Scientist: What surface does the binder cover on FlbT, the flagellar biosynthesis repressor from an unclassified Devosia?

Colleague: A mostly helical face, mixing nonpolar and polar side chains and bordered by loops. The structures, and whether each change helps or hurts binding, are computed predictions with no measurement behind them.

Scientist: The target sequence is: MSLKLTLKPGESVLIGDTRVEIVSRGSSTLLISGSVPVLRGEFAVDADTAQDTPSQLRLVLQKMYLDANVATHHDAYFQVVGDMLAEYPNSVPFITEINRCLMTGDVYRAIKIAKEYLADMNAPADKWMLSGPEPKLAPQRTNAA

The starting minibinder, of 91 residues, is: DISELIEEFIEALEEGDRENLREAYERLYEALVKELEKIEKSEGMSEEEKSRRKFFFYFILYLIPTYLRTGGSEEIARLIVRFLRELIELL

Predicted complex (target, then binder):
Amino acid sequence: MSLKLTLKPGESVLIGDTRVEIVSRGSSTLLISGSVPVLRGEFAVDADTAQDTPSQLRLVLQKMYLDANVATHHDAYFQVVGDMLAEYPNSVPFITEINRCLMTGDVYRAIKIAKEYLADMNAPADKWMLSGPEPKLAPQRTNAA
Amino acid sequence: DISELIEEFIEALEEGDRENLREAYERLYEALVKELEKIEKSEGMSEEEKSRRKFFFYFILYLIPTYLRTGGSEEIARLIVRFLRELIELL
């Protein structure tokens, strides 16, 4: 299995527990072969700066993905989900979709949802979310029973 | 029967008495933990199916205390009922 990535200067990619950063002045193309999970740096969260609840959720999902093991992180995940729902009730539709992604093994999609819809919730959401187009990955299952 | 405990919990949730709800939750909690143990020990269930079932049980186990902690958010209550009913169908 091979993955081809083009990275700009300063961009990085996570490969398992290893971070690879481009330090050349121009863009570089990497060919990554193997079975270890690969996460582009734009979707990654730094554990040292993950202080708020949305960042903690992203960090747990990232660990699930990079470890290729959802079950090991269940307790941490559901504790932070409880905090998310308590602090941000408007996160319910997105948390619901993240749960469904994890149940089907699509952890990468769960990471994308958390980054695109939840990452800035402790900032005024209307301020940050209104400055760009509506995300295409909005999970709208409000009438599902 | 966990389905009966789920229905008792849903009824208690709709009635709004927090002590009655807490008692119904404690009974349901014990049943959910036992079902999780059965899932973990299952030899006929794929790892994907185990993960799917465990997420329903863990989500419920953490979501109900969150409802109580937030003073009874109606959005969280609807989510709880939705997932409890999905759990009945899964069992």

Each variant is made from, and compared with, the best design so far, which I call the parent. Take F56V, in binder helix 3. Is it enhancing, neutral or detrimental?

Colleague: The starting design has no reliable placement on the target, so I can't assign contacts to F56. The prediction is neutral, and the parent stays. The valine version's placement is also uncertain.

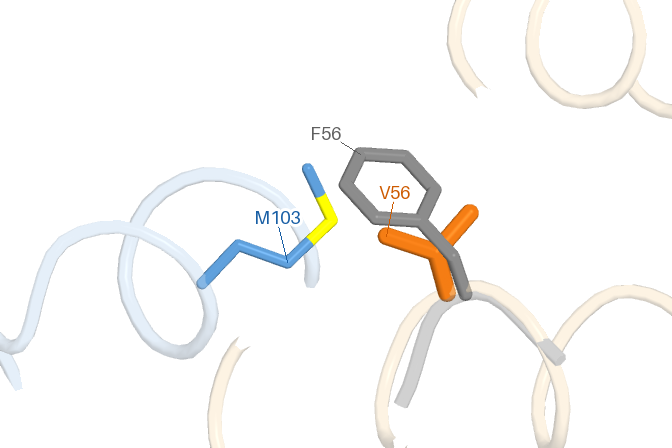
F56V near target M103, with the old side chain gray, the new one orange and target residues blue. Here and below, any dashes link polar atoms that lie close in one sampled model; the text goes by what most predictions agree on, which may be fewer bonds.

Scientist: True or false: R69Y, also in helix 3, boosts affinity.

Colleague: False; predicted affinity goes down. An aromatic ring replaces a positive charge, but neither design has dependable contacts to explain the loss.

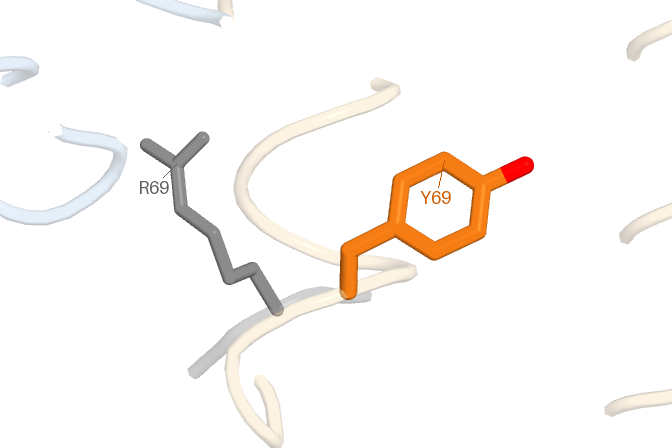
R69Y, with no target residue close enough to draw.

Scientist: Do Y62V and R69F, together in helix 3, leave binding intact?

Colleague: No, they are predicted to impair it. One position loses a ring and the other gains one. With the binder's placement still unsettled, I can't say which matters.

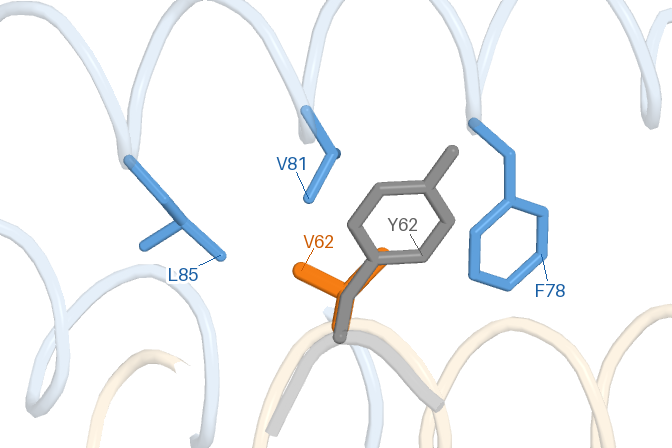
Y62V with target F78, V81 and L85.

Scientist: With R69K in helix 3 and E86Q in helix 4, would you call the binder stronger or weaker?

Colleague: Weaker, by prediction. Lysine keeps a positive charge while glutamine removes a negative one, but there is no trustworthy complex to interpret.

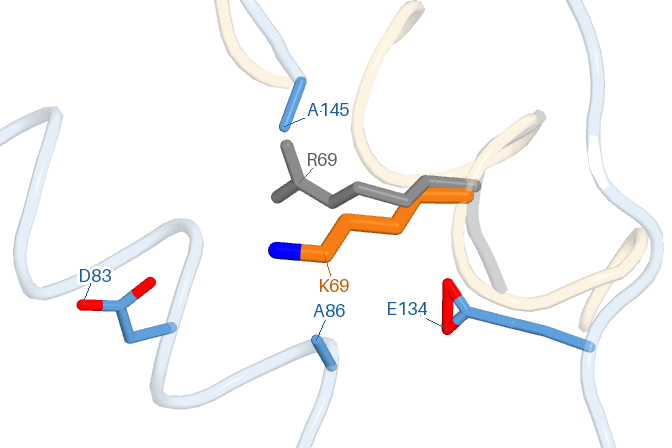
R69K with target D83, A86, E134 and A145.

Scientist: Do L63K in helix 3 and F83Y in helix 4 make the binder stick better?

Colleague: No, modelled binding gets worse. Both make a nonpolar position more polar, which can be costly if it is buried, though the contacts remain unknown.

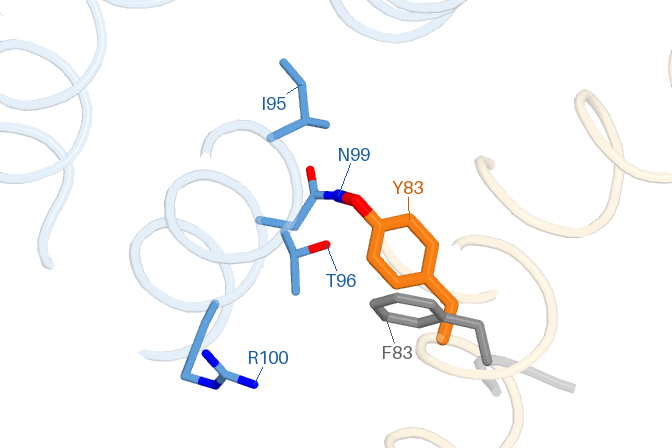
F83Y with target I95, T96, N99 and R100.

Scientist: How would you classify T70Y in helix 3 with R82Y in helix 4?

Colleague: Detrimental, in the prediction. The two tyrosines bring no settled placement, so the cause is unclear.

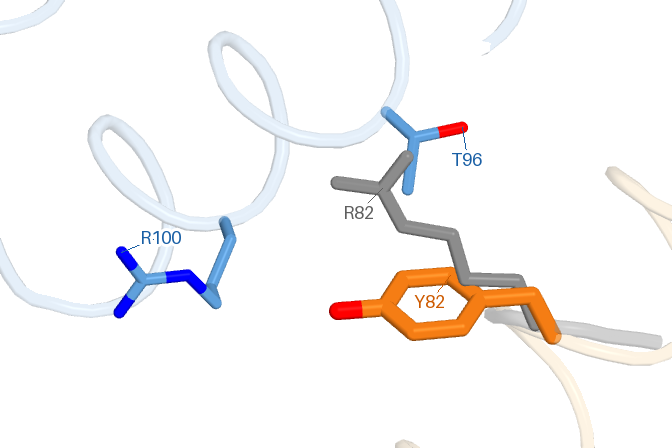
R82Y with target T96 and R100.

Scientist: True or false: F56L with T66V, both in helix 3, raises affinity.

Colleague: True, predicted affinity goes up, and this variant becomes the parent. The binder now has a credible placement, with L56 against target M103 and V66 against target L85. Leucine offers a more adaptable shape than phenylalanine, and valine swaps threonine's hydroxyl for a methyl. Both plausibly suit their nonpolar partners, but I can't credit either alone.

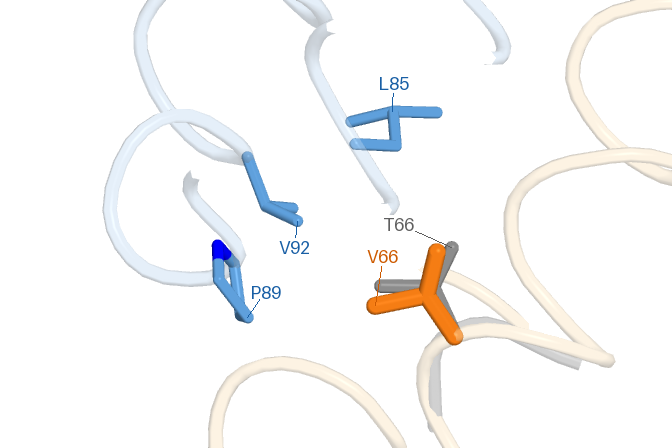
T66V with target L85, P89 and V92.

Scientist: Does R69A leave this parent's binding intact?

Colleague: Binder R69 only grazes target A86. Even so, alanine is predicted to impair binding, and the placement becomes uncertain again. So slight a contact doesn't explain the loss.

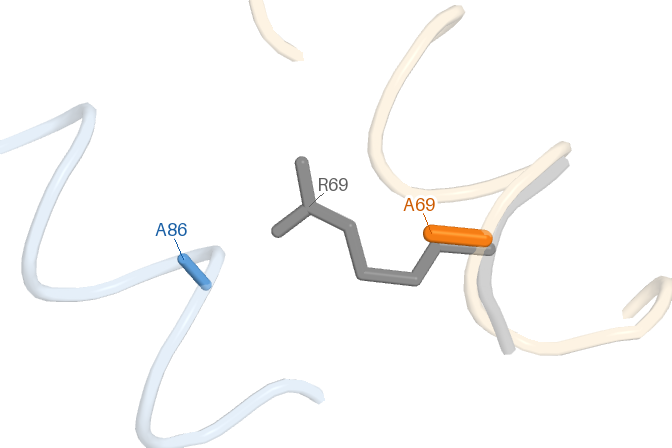
R69A with target A86.

Scientist: Do F55L in helix 3 and I76V in helix 4 give a stronger or weaker binder?

Colleague: F55 sits among target V70, H74, Y77, F78, N99, L102 and M103, with a backbone hydrogen bond to N99, while I76 rests on target V92. The variant is predicted to be much stronger and becomes the parent.

L55 keeps that hydrogen bond and nestles against target H74, Y77, F78, L102 and M103, and V76 still meets V92. The binder also shifts: in helix 2, its Y29 now touches target K136 and hydrogen-bonds to the L137 backbone, and its V33 reaches target P139. Smaller nonpolar side chains may let it settle more favorably, though the two substitutions aren't separated.

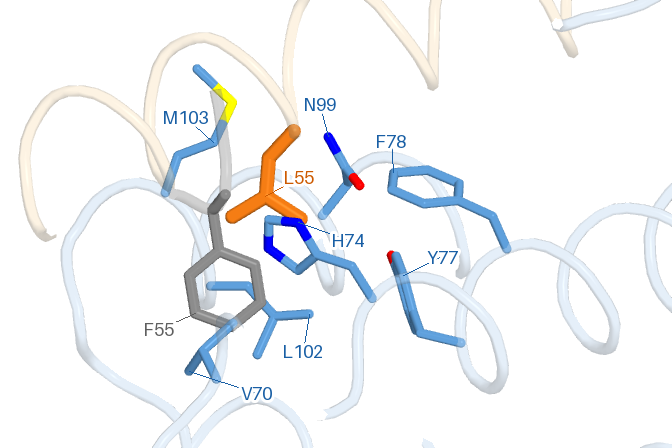
F55L with target V70, H74, Y77, F78, N99, L102 and M103.

Scientist: Does the binder stick better with E75K and R82I, both in helix 4?

Colleague: E75 brushes target P93, and R82 lies near the similarly charged target R100. Predicted binding is far worse, and no reliable placement survives. Removing a repulsion ought to help, so these contacts don't account for it. The charge reversal at 75 could be responsible, or isoleucine may suit the helix poorly.

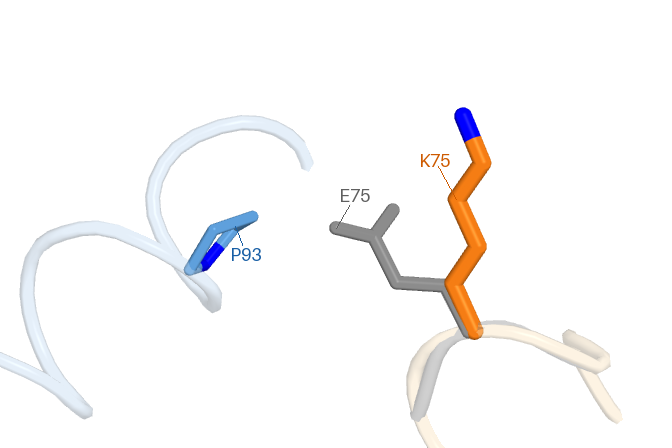
E75K with target P93.

Scientist: Classify F59S with Y62L, in helix 3: enhancing, neutral or detrimental?

Colleague: F59 lies against target V81, I95, T96 and N99, and Y62 against target F78, G82 and A138. The computed effect is strongly detrimental, leaving no dependable contacts. Both rings cover broad patches, which small, polar serine and shorter leucine probably can't fill between them.

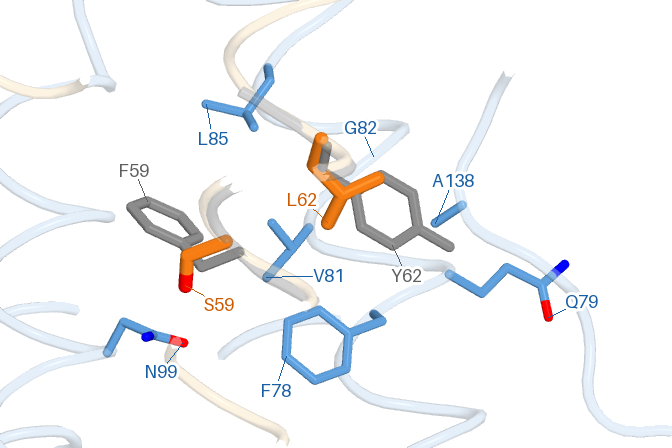
F59S and Y62L with target residues including F78, V81, G82, N99 and A138.

Scientist: True or false: Y62W with L63W, in the same helix, boosts affinity.

Colleague: Y62 has those same partners, and L63 just reaches target V92. False; predicted affinity falls sharply, and the binder loses its defined placement. Adjacent tryptophans may be too bulky here, especially where target G82, lacking a side chain, allows a close approach.

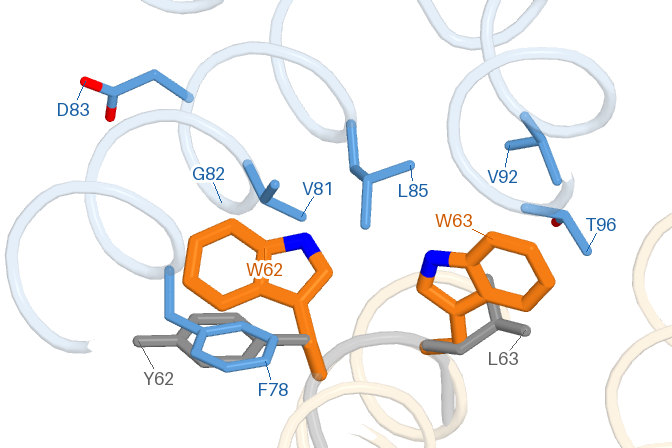
Y62W and L63W with target residues including F78, G82, L85 and V92.

Scientist: Does binding survive L55K with R69E, both in helix 3?

Colleague: L55 occupies the pocket lined by target H74, Y77, F78, L102 and M103, and in this parent R69 leans on target L130 and P135. Binding is predicted to be severely impaired, with no credible placement. Burying lysine's charge in a largely nonpolar pocket is a likely cost, but reversing the charge at 69 may contribute too.

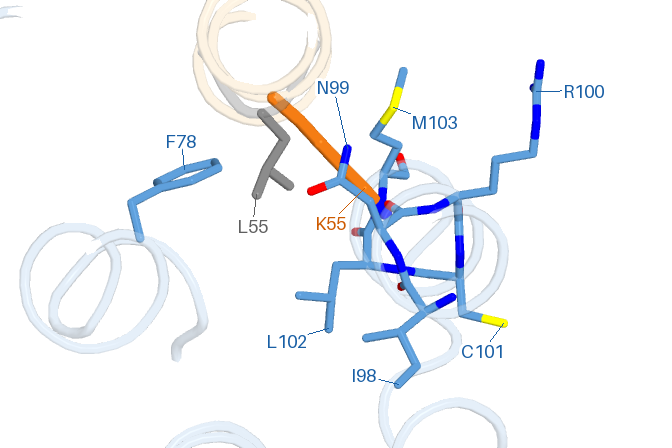
L55K with target residues including F78, N99, L102 and M103.

Scientist: Would Y58R, in helix 3, make the binder stronger or weaker?

Colleague: Y58 rests against target F78. The prediction is much stronger, and this variant becomes the parent. R58 keeps the F78 contact and adds a salt bridge to target D75. Arginine probably fits because its hydrocarbon stem can lie along the ring while its charged tip reaches the acid.

Elsewhere, binder F59 gains contact with F78, binder V33 leaves target P139, and binder K54 is no longer near the positive target R141, which may ease a repulsion.

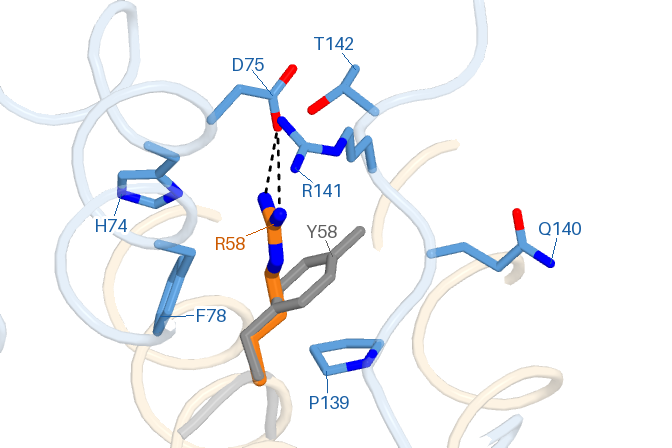
Y58R with target residues including H74, D75, F78 and R141.

Scientist: Do E49D in helix 3 and L90V in helix 4 help it stick?

Colleague: Neither original residue touches the target consistently. No, predicted binding gets worse. D49 still has no steady partner, while V90 meets target M103 and T104. The binder shifts, and its R82 and F83 both part from target R100. Losing F83's packing there might outweigh the gains, but the contacts don't settle it.

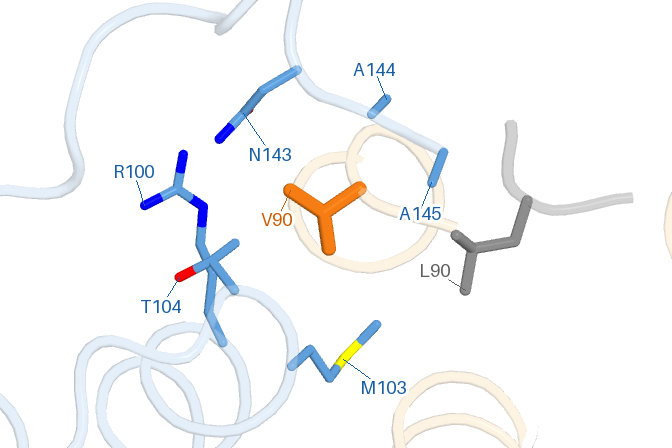
L90V with target residues including R100, M103 and T104.

Scientist: Is R53Y in helix 3 with E86L in helix 4 enhancing, neutral or detrimental?

Colleague: R53 has no regular target partner, whereas E86 forms a salt bridge with target R100. The pair is predicted to be detrimental. Y53 finds no steady contact, and L86 only skims target M103. The lost salt bridge is the likeliest cause.

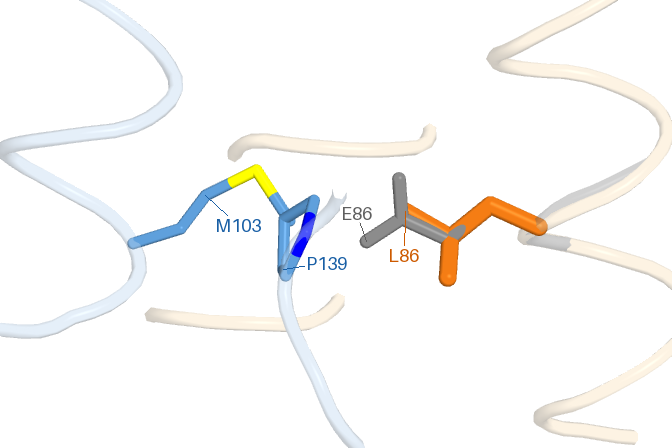
E86L with target M103 and P139.

Scientist: True or false: E86L alone increases affinity.

Colleague: This replaces the same partner of target R100. False; computed affinity drops steeply, and the placement becomes unreliable. That isolates position 86 and suggests its negative charge matters. The contacts don't explain why the loss is milder alongside R53Y.

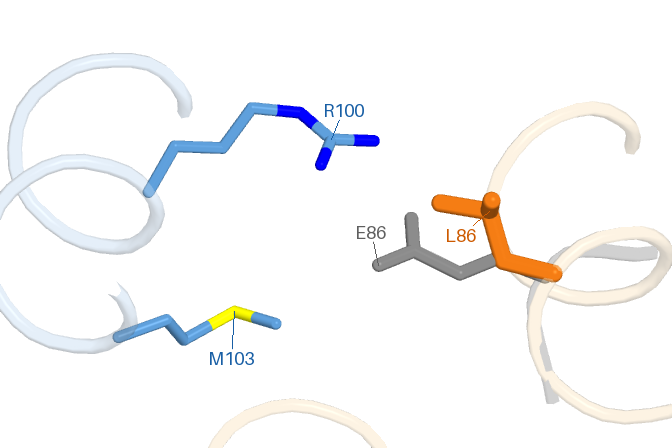
E86L with target R100 and M103.

Scientist: With S51E in helix 3 and L90V in helix 4, is the binder stronger or weaker?

Colleague: S51 hydrogen-bonds to target H74, and L90 has no consistent contact. The variant is expected to be much weaker. The binder shifts, E51 lies against target V70 without that hydrogen bond, and V90 has no steady partner this time. Glutamate may be too long to take serine's place, though L90V could share the blame.

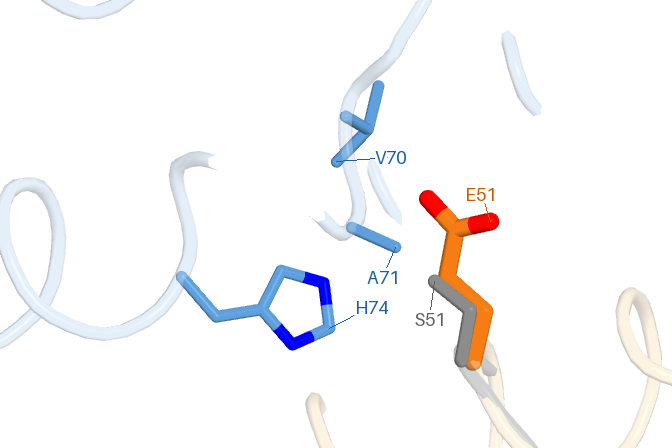
S51E with target V70, A71 and H74.

Scientist: Which design comes out best overall?

Colleague: The one carrying F55L, F56L, Y58R, T66V and I76V. It is predicted to bind far better than the start, with a confidently modelled interface.

Its sequence is: DISELIEEFIEALEEGDRENLREAYERLYEALVKELEKIEKSEGMSEEEKSRRKLLFRFILYLIPVYLRTGGSEEVARLIVRFLRELIELL

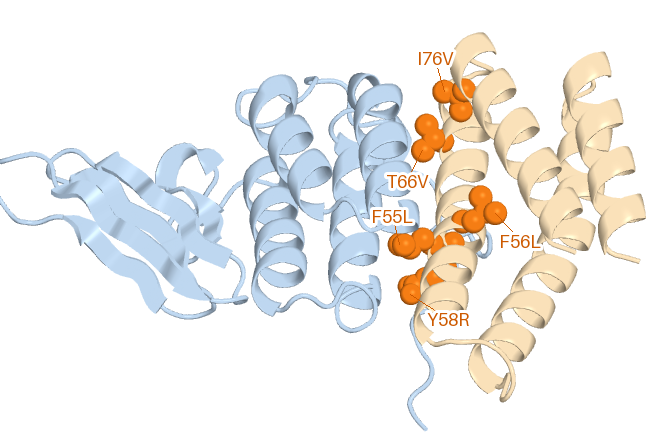
The whole final complex, with the target pale blue, the binder pale orange and side chains that differ from the start as orange spheres.

Scientist: So what does this target want from a binder?

Colleague: The predictions favor a nonpolar stripe along binder helix 3: leucine at 55 in the pocket around target Y77, F78 and L102, leucine at 56 against target M103, and valine at 66 against target L85. They favor keeping the rings of binder F59 and Y62 around target F78. From helix 4, V76 meets target V92, and L79 and F83 cover target T96, while helix 2's Y29 lies on the target loop from K136 to A138. Much of this rests on paired substitutions or on contacts alone.

Around that stripe they favor matched polar partners. Single substitutions support arginine at 58 facing target D75, glutamate at 86 facing target R100, and keeping arginine at 69, which in the best design hydrogen-bonds to the backbone of target P133. Serine at 51, bonded to target H74, is probably worth keeping too.

They argue against removing the acid at 86 and, less certainly, against putting a charge at 55, stripping the rings from 59 and 62, or crowding 62 and 63 with tryptophans.